Mutational analysis of a minibinder against pyridoxamine 5'-phosphate oxidase

The target was a protein from Geodermatophilaceae annotated as pyridoxamine 5'-phosphate oxidase, possibly a single domain of it. Its binding site lay mostly on β-strands and combined nonpolar patches with charged side chains, notably arginines.

Target sequence: MTPAEGERRVDVLDEAECRALLAASSLARVAFTEGAMPAIQPASFGMSGNDLVISSGLDSGMVAGSRGAVLAFEVDDYDVGARTGWSVTVIGPSRLISDPSRVTALDALGIAPWVPATTRCYIALHMTVVRGRRISSLEAIDSGRPPPYTDPAQDPRMPH

Starting binder sequence: GETVLEKGEKKLEKKKKKLEKKYPGKEKKIASAKAGTYLSFQLQRNFATFLFEGEEEEYEEVMDEYVDEEEEVFEKVVEELVSSDDDFGFFRR

A model of the two together, with the target as the first chain:
């Protein structure tokens, strides 16, 4: 593991960077409790104001596990070979949106469901806490070949 | 010794008791916030484990930062839930 074992840098992303990464993404992992058991499910999403709008179906475990619940939500983009990338997590309260007129209005966001659902709905997740980290290789920073997403303010020169 | 998951859960349980005293009658909302915060911590741990496999010192440093953040995150989510008068989750329309 020679090049990937070189110096790597972990940077904390500010909220503006996290929101920009979320806006450029369309697929997330949602973590919730179903009964007493933790579960993780992929889901397509978009953004509306300070909410993440998550596509789902009324029969999904995510809807059942989210009732009256705070959700955990995560998006990432990693280069497995370089062991670099970023991750953004969101935590907040959620609301089910299943009224047909409101579902039709949210369809305008163009969120393609990850899996087909018999009865479509959306979960609105309020972005109460947004956190992110980026893991970069020092060689890649100077090569002009940035990690998958680089905020210019997070790409320092590396003379060491 | 004590794992980072055990450290995180113990910190959240201590904070839960403090928040229950601060916000009496909000135990259901506080429990939901704790569960969500713990799940978020596990998502972060899974990715740190993957990226820092074989690099125990960097893994521990990153995970200690996550553990240090967990109480503040939990409290922020509780404050959001209690300050809005709203029933978040599936009970809202």
């Amino acid at each position: 593991m020679t090049p990937a074992e070189g110096e790597r840098r972990v940077d904390v992303l500010d909220e503006a960077e996290c929101r920009a990464l979320l806006a450029a993404s369309s697929l997330a992992r949602v973590a919730f409790t179903e009964g007493a058991m933790p579960a993780i499910q992929p889901a397509s999403f978009g953004m509306s104001g300070n909410d993440l709008v998550i596509s789902s179906g009324l029969d999904s475990g995510m809807v059942a596990g989210s009732r009256g619940a705070v959700l955990a939500f995560e998006v990432d983009d990693y280069d497995v070979g370089a062991r670099t990338g970023w991750s953004v997590t969101v935590i907040g309260p959620s609301r089910l949106i299943s009224d047909p007129s409101r579902v039709t209005a949210l369809d305008a966001l163009g969120i393609a469901p990850w899996v087909p659902a018999t009865t479509r709905c959306y979960i609105a997740l309020h972005m109460t806490v947004v956190r992110g980290r980026r893991i970069s290789s020092l060689e890649a920073i100077d090569s002009g070949r940035p990690p998958p997403y680089t905020d210019p303010a997070q790409d320092p020169r590396m003379p060491h | 010794g004590e794992t980072v998951l055990e450290k995180g859960e113990k910190k959240l349980e201590k904070k839960k008791k403090k928040l229950e005293k601060k916000y009496p009658g909000k135990e259901k909302k506080i429990a939901s916030a704790k569960a969500g915060t713990y799940l978020s911590f596990q998502l972060q741990r899974n990715f740190a484990t993957f990226l820092f496999e074989g690099e125990e010192e960097e893994y521990e440093e990153v995970m200690d930062e996550y553990v240090d953040e967990e109480e503040e995150v939990f409290e922020k989510v509780v404050e959001e839930l209690v300050s809005s008068d709203d029933d978040f989750g599936f009970f809202r329309r």

The 93-residue binder met this surface chiefly through its second and third helices and the loop between them. All structures and binding changes described here were computed, and none was measured. Each variant carried a mutation in the binder and was compared with the reference, meaning the best design up to that point.

(1) R92Y replaced an arginine in the binder's C-terminal loop that had no persistent contact with the target. When it was introduced, the predicted complex was about as tight as before, and the starting design remained the reference. The tyrosine found no lasting partner either, suggesting that the position lay outside the interface.

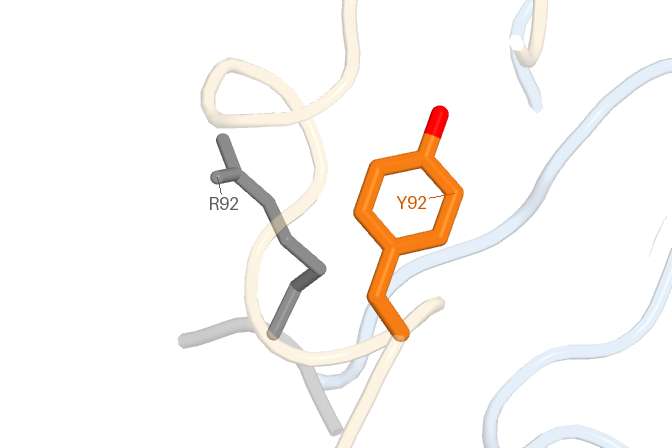
R92Y, with the old binder overlaid on the new pose, the old side chain gray and the new one orange; target residues, blue in close-ups, are too distant to appear. The close-ups each come from a single predicted structure, whose polar contacts are dashed; a bond that most other predictions lack is treated as absent in the text.

(2) L51N altered a helix 2 leucine that lay against target R83 and I135 and hydrogen-bonded through the backbone to target R8. The predicted outcome was no appreciable change in affinity. Asparagine retained the R8 bond and I135 contact and added a backbone bond to R83, while binder E55 gained a salt bridge to R83. Backbone bonding probably helped the position tolerate a polar side chain.

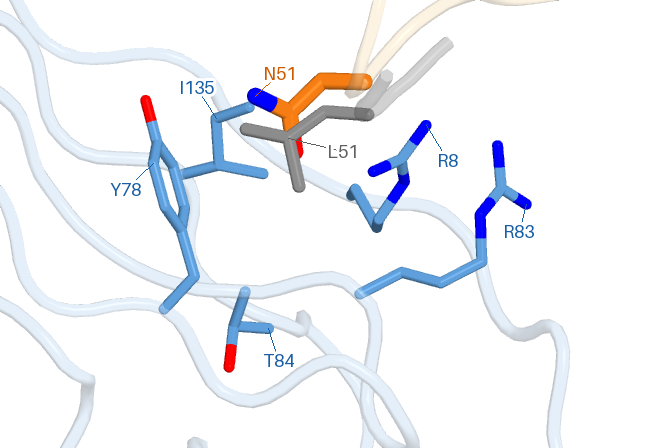
L51N with target R8, Y78, R83, T84 and I135.

(3) E53W changed a loop glutamate that only grazed target R83. Introducing it left modelled binding essentially as it was. The tryptophan formed a backbone hydrogen bond to R83, but its large ring apparently found nothing useful to cover.

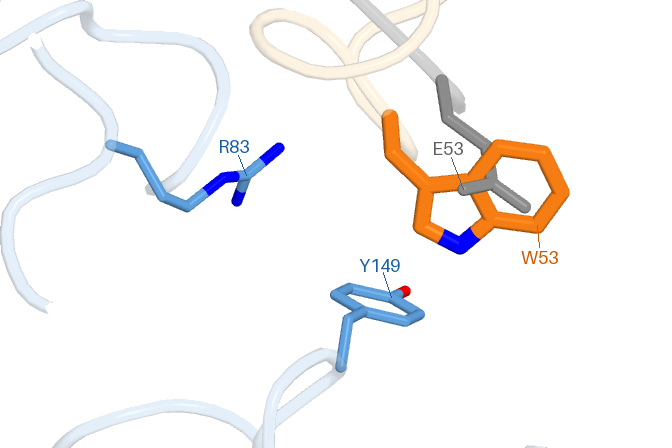
E53W with target R83 and Y149.

(4) F47Y added a hydroxyl to a helix 2 phenylalanine resting on target D76. It likely made the binder looser than the reference and was discarded. Tyrosine hydrogen-bonded to target R29 and D76 and touched E74 and Y78, while binder S40 lost its bond to target R131 and binder L43 left target A31 and A72. The new bonds may not have repaid the cost of stripping water from these polar groups.

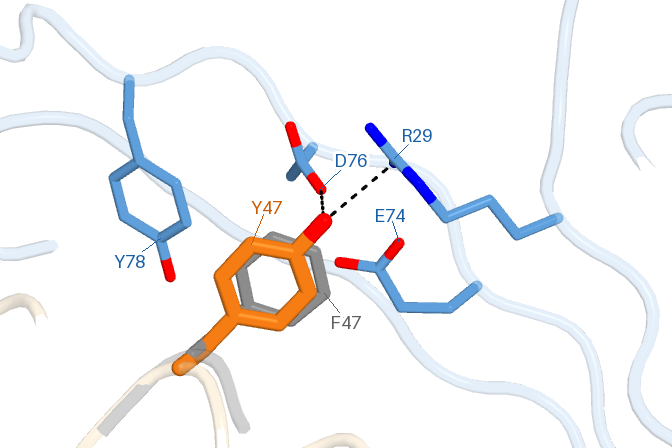
F47Y with target R29, E74, D76 and Y78.

(5) L51F enlarged the leucine beside target R8, R83 and I135. The variant's predicted affinity came out roughly even with the reference. The ring additionally reached target Y78 and T84, and backbone bonds formed to both arginines, so broader contact at this position did not appear sufficient for a gain.

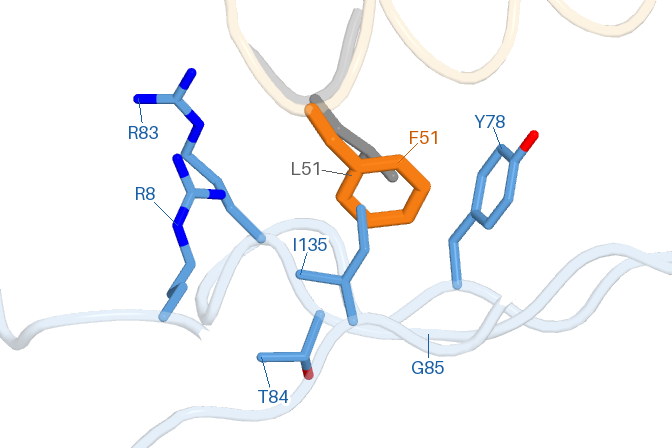
L51F with target R8, Y78, R83, T84, G85 and I135.

(6) G36A added a methyl group where helix 2 skimmed target V70 and A72. Were the binder to adopt it, the model indicated, binding would be much the same. Alanine settled against target V70 and L71 and binder Q44 bonded to target S87, but binder S40 and L43 lost the same contacts as with F47Y. Gains and losses may have cancelled, and those losses alone evidently did not explain the F47Y result.

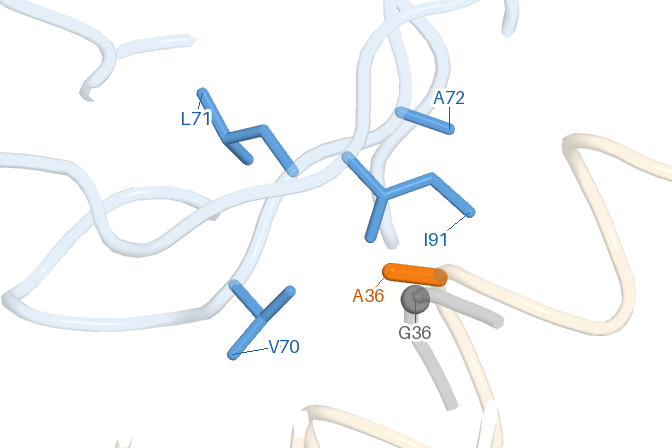
G36A with target V70, L71, A72 and I91.

(7) Y66M replaced a helix 3 tyrosine lying against target R133. With this mutation the predicted complex was weaker, so the tyrosine was retained. Methionine still touched R133, and the same binder S40 and L43 contacts disappeared. An aromatic ring can stack on an arginine's flat, charged end, an interaction that the flexible methionine probably could not match.

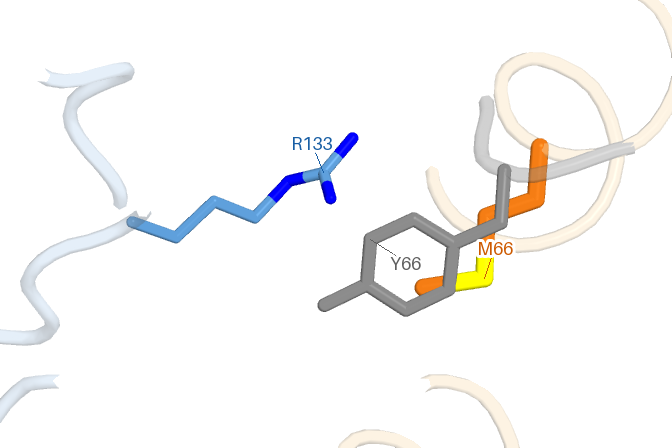
Y66M with target R133.

(8) V62L lengthened a helix 3 valine that made only marginal contact with target V10. The prediction was a gain of affinity, and the variant became the reference. Leucine brushed target V10 and R133, and binder E55 gained a salt bridge to target R83. That bridge had also appeared with L51N without benefit, so the contacts did not fully explain the result; leucine's greater reach and preference for helices may have contributed.

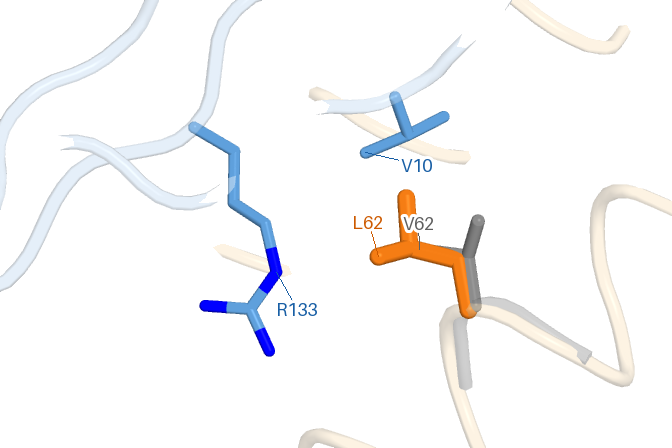
V62L with target V10 and R133.

(9) E58Q, made on the V62L reference, neutralized a helix 3 glutamate with no sustained target contact. Introducing it left predicted binding about the same. Glutamine was equally unengaged, suggesting that this charge mattered little.

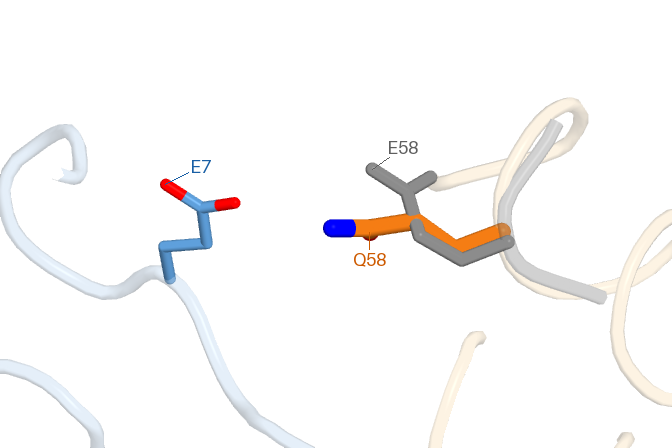
E58Q with target E7.

(10) Q44L replaced a helix 2 glutamine that hydrogen-bonded to target R131 in the reference. It was expected to make a looser binder and was not kept. Leucine rested on target T89 but offered no side-chain hydrogen bond, and binder L43 lost contact with target F73. This polar patch seemed to need a polar partner.

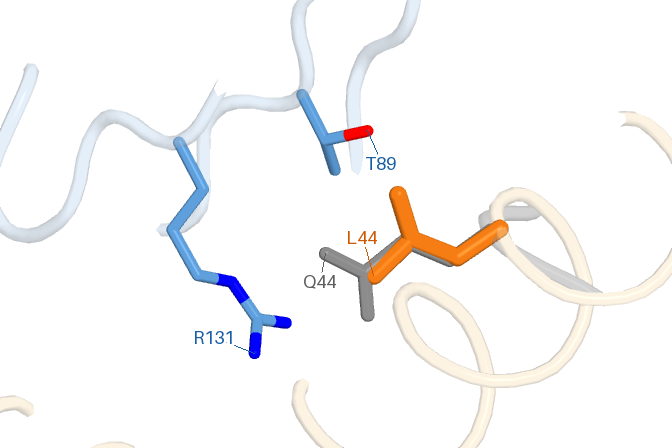
Q44L with target T89 and R131.

(11) L51V shortened the leucine that, in the reference, touched target R83 and I135 and made backbone bonds to target R8 and R83. Its computed affinity came out ahead, and V62L+L51V became the reference. Valine kept the R8 bond, lost the R83 contacts and nestled against target Y78 and I135, while binder F47 regained target D76. Phenylalanine had also reached Y78 without benefit, albeit before V62L, so a compact nonpolar side chain may simply have seated the helix better.

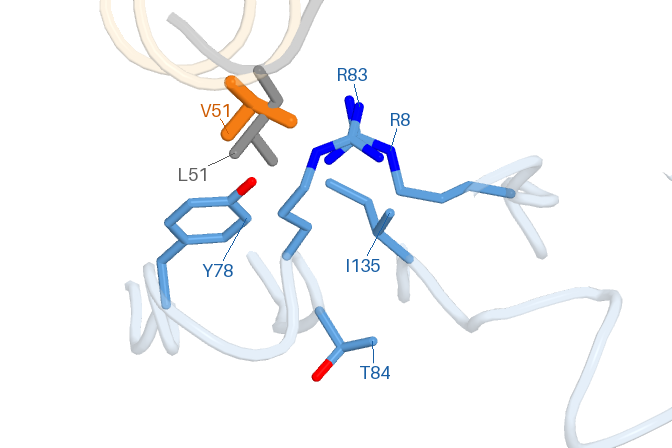
L51V with target R8, Y78, R83, T84 and I135.

(12) E80L exchanged a helix 3 glutamate lying across target P93, H126 and T128. Were it adopted, no real change in binding would be expected, and the reference stood. Leucine covered the same residues, implying that the contact depended on the side chain's carbon portion more than on its charge.

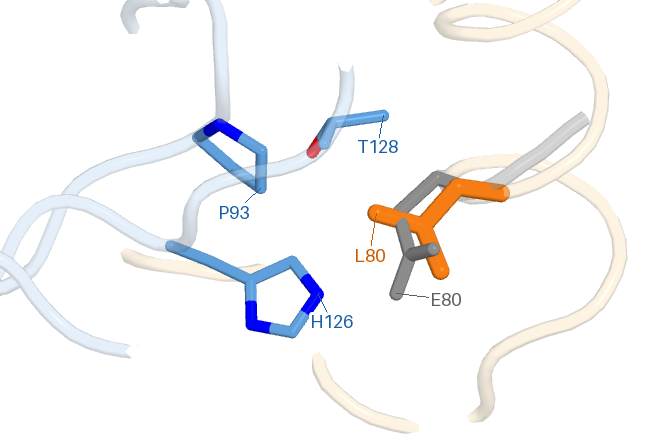
E80L with target P93, H126 and T128.

(13) L43S changed a helix 2 leucine surrounded by target A31, I40, A72, F73 and E74. When serine was introduced, the modelled complex was far weaker, and the mutation was dropped. Serine merely grazed E74, and binder L62 and E80 lost contact with target R133 and P93, respectively. The small polar side chain probably left a largely hydrophobic pocket empty, unsettling the wider interface.

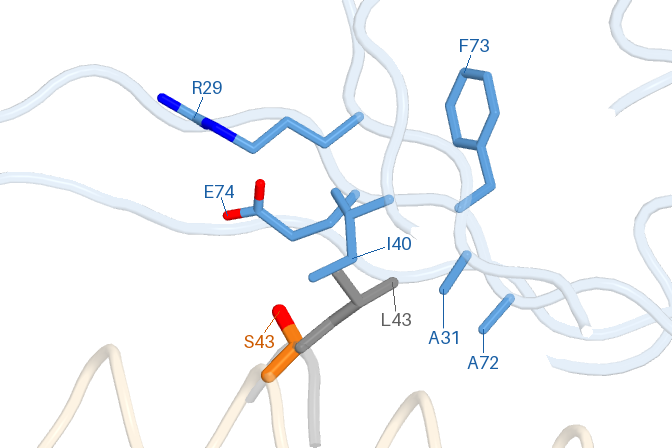
L43S with target R29, A31, I40, A72, F73 and E74.

(14) E55M replaced the loop glutamate that formed salt bridges with target R8 and R83. The predicted outcome was a large loss of affinity, so the reference was unchanged. Methionine lay along target G6, E7 and R8, but nonpolar contact apparently could not substitute for pairing with the arginines' positive charge.

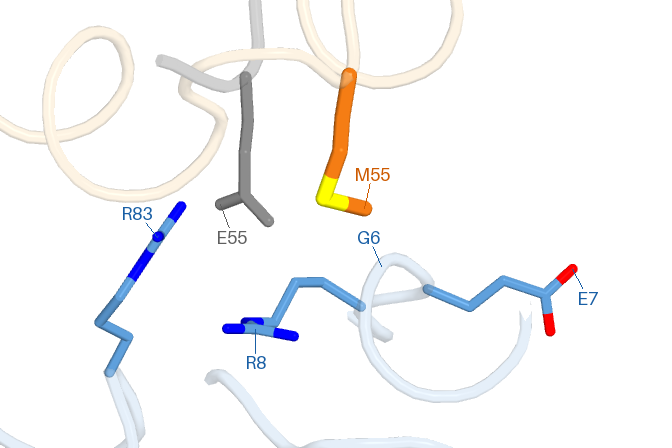
E55M with target G6, E7, R8 and R83.

(15) R93Q altered the binder's terminal arginine, which had no stable target contact. Introducing it left computed binding effectively intact. Glutamine also stayed clear of the target, consistent with the indifference of neighbouring position 92.

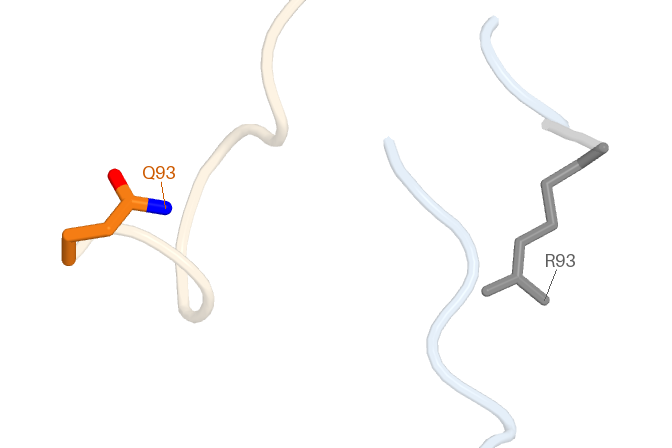
R93Q, with the old binder overlaid on the new pose and no target residue near enough to be drawn.

(16) E55Q converted the glutamate bridging target R8 and R83 into an uncharged amide of similar shape. It likely made the binder far looser and was discarded. Glutamine bonded to the backbone of target G6, the salt bridges vanished, and binder V51 lost its backbone bond to R8. A new bridge from binder E53 to R83 did not compensate. Together with E55M, this pointed to the negative charge at position 55 as the important feature.

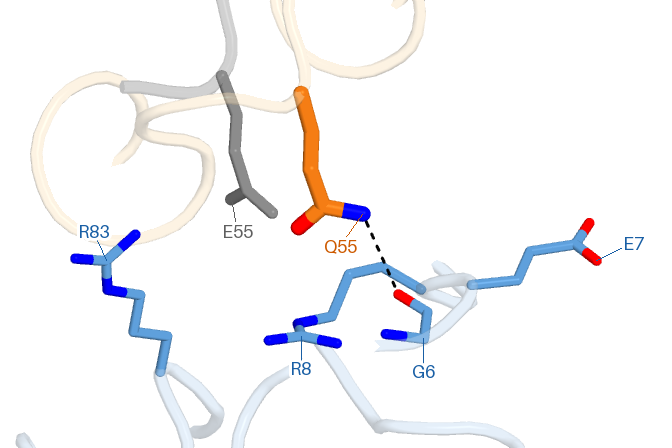
E55Q with target G6, E7, R8 and R83.

The best design overall was V62L+L51V. It was predicted to bind far better than the starting design, and its interface was modelled with confidence.

Final binder sequence: GETVLEKGEKKLEKKKKKLEKKYPGKEKKIASAKAGTYLSFQLQRNFATFVFEGEEEEYEELMDEYVDEEEEVFEKVVEELVSSDDDFGFFRR

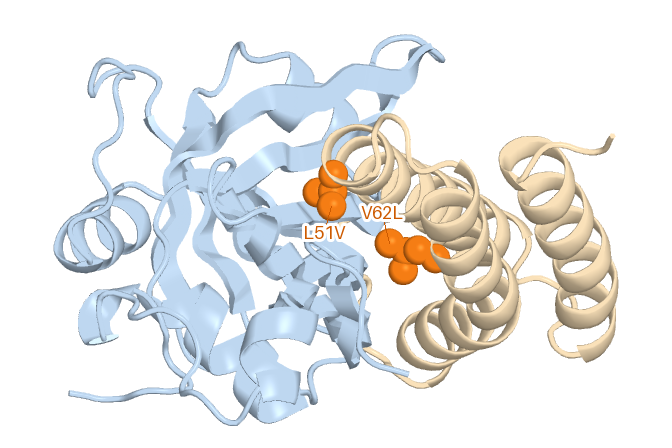
The final complex, with the target pale blue, the binder pale orange and the side chains that differ from the start as orange spheres.

Against this target, the predictions favored above all a sizeable hydrophobic side chain at binder position 43, filling the pocket around target A31, I40 and A72, and a negative charge at binder position 55, facing target R8 and R83. They also favored a hydrogen-bonding residue at binder position 44 near target T89 and R131, phenylalanine at 47 beside target D76, and an aromatic ring at 66 against target R133. The predicted gains came from modest changes in nonpolar shape: valine at binder position 51, against target Y78 and I135, and leucine at 62, which lay against target R133 in the final model. Binder E65 and E69 paired with target R133, and E69 also with R131, although neither glutamate was varied. The substitutions tried at binder positions 36, 53, 58, 80, 92 and 93 made little predicted difference. The changes to avoid were a small polar residue at binder position 43, loss of charge at 55, a nonpolar residue at 44, an added hydroxyl at 47 and removal of the ring at 66.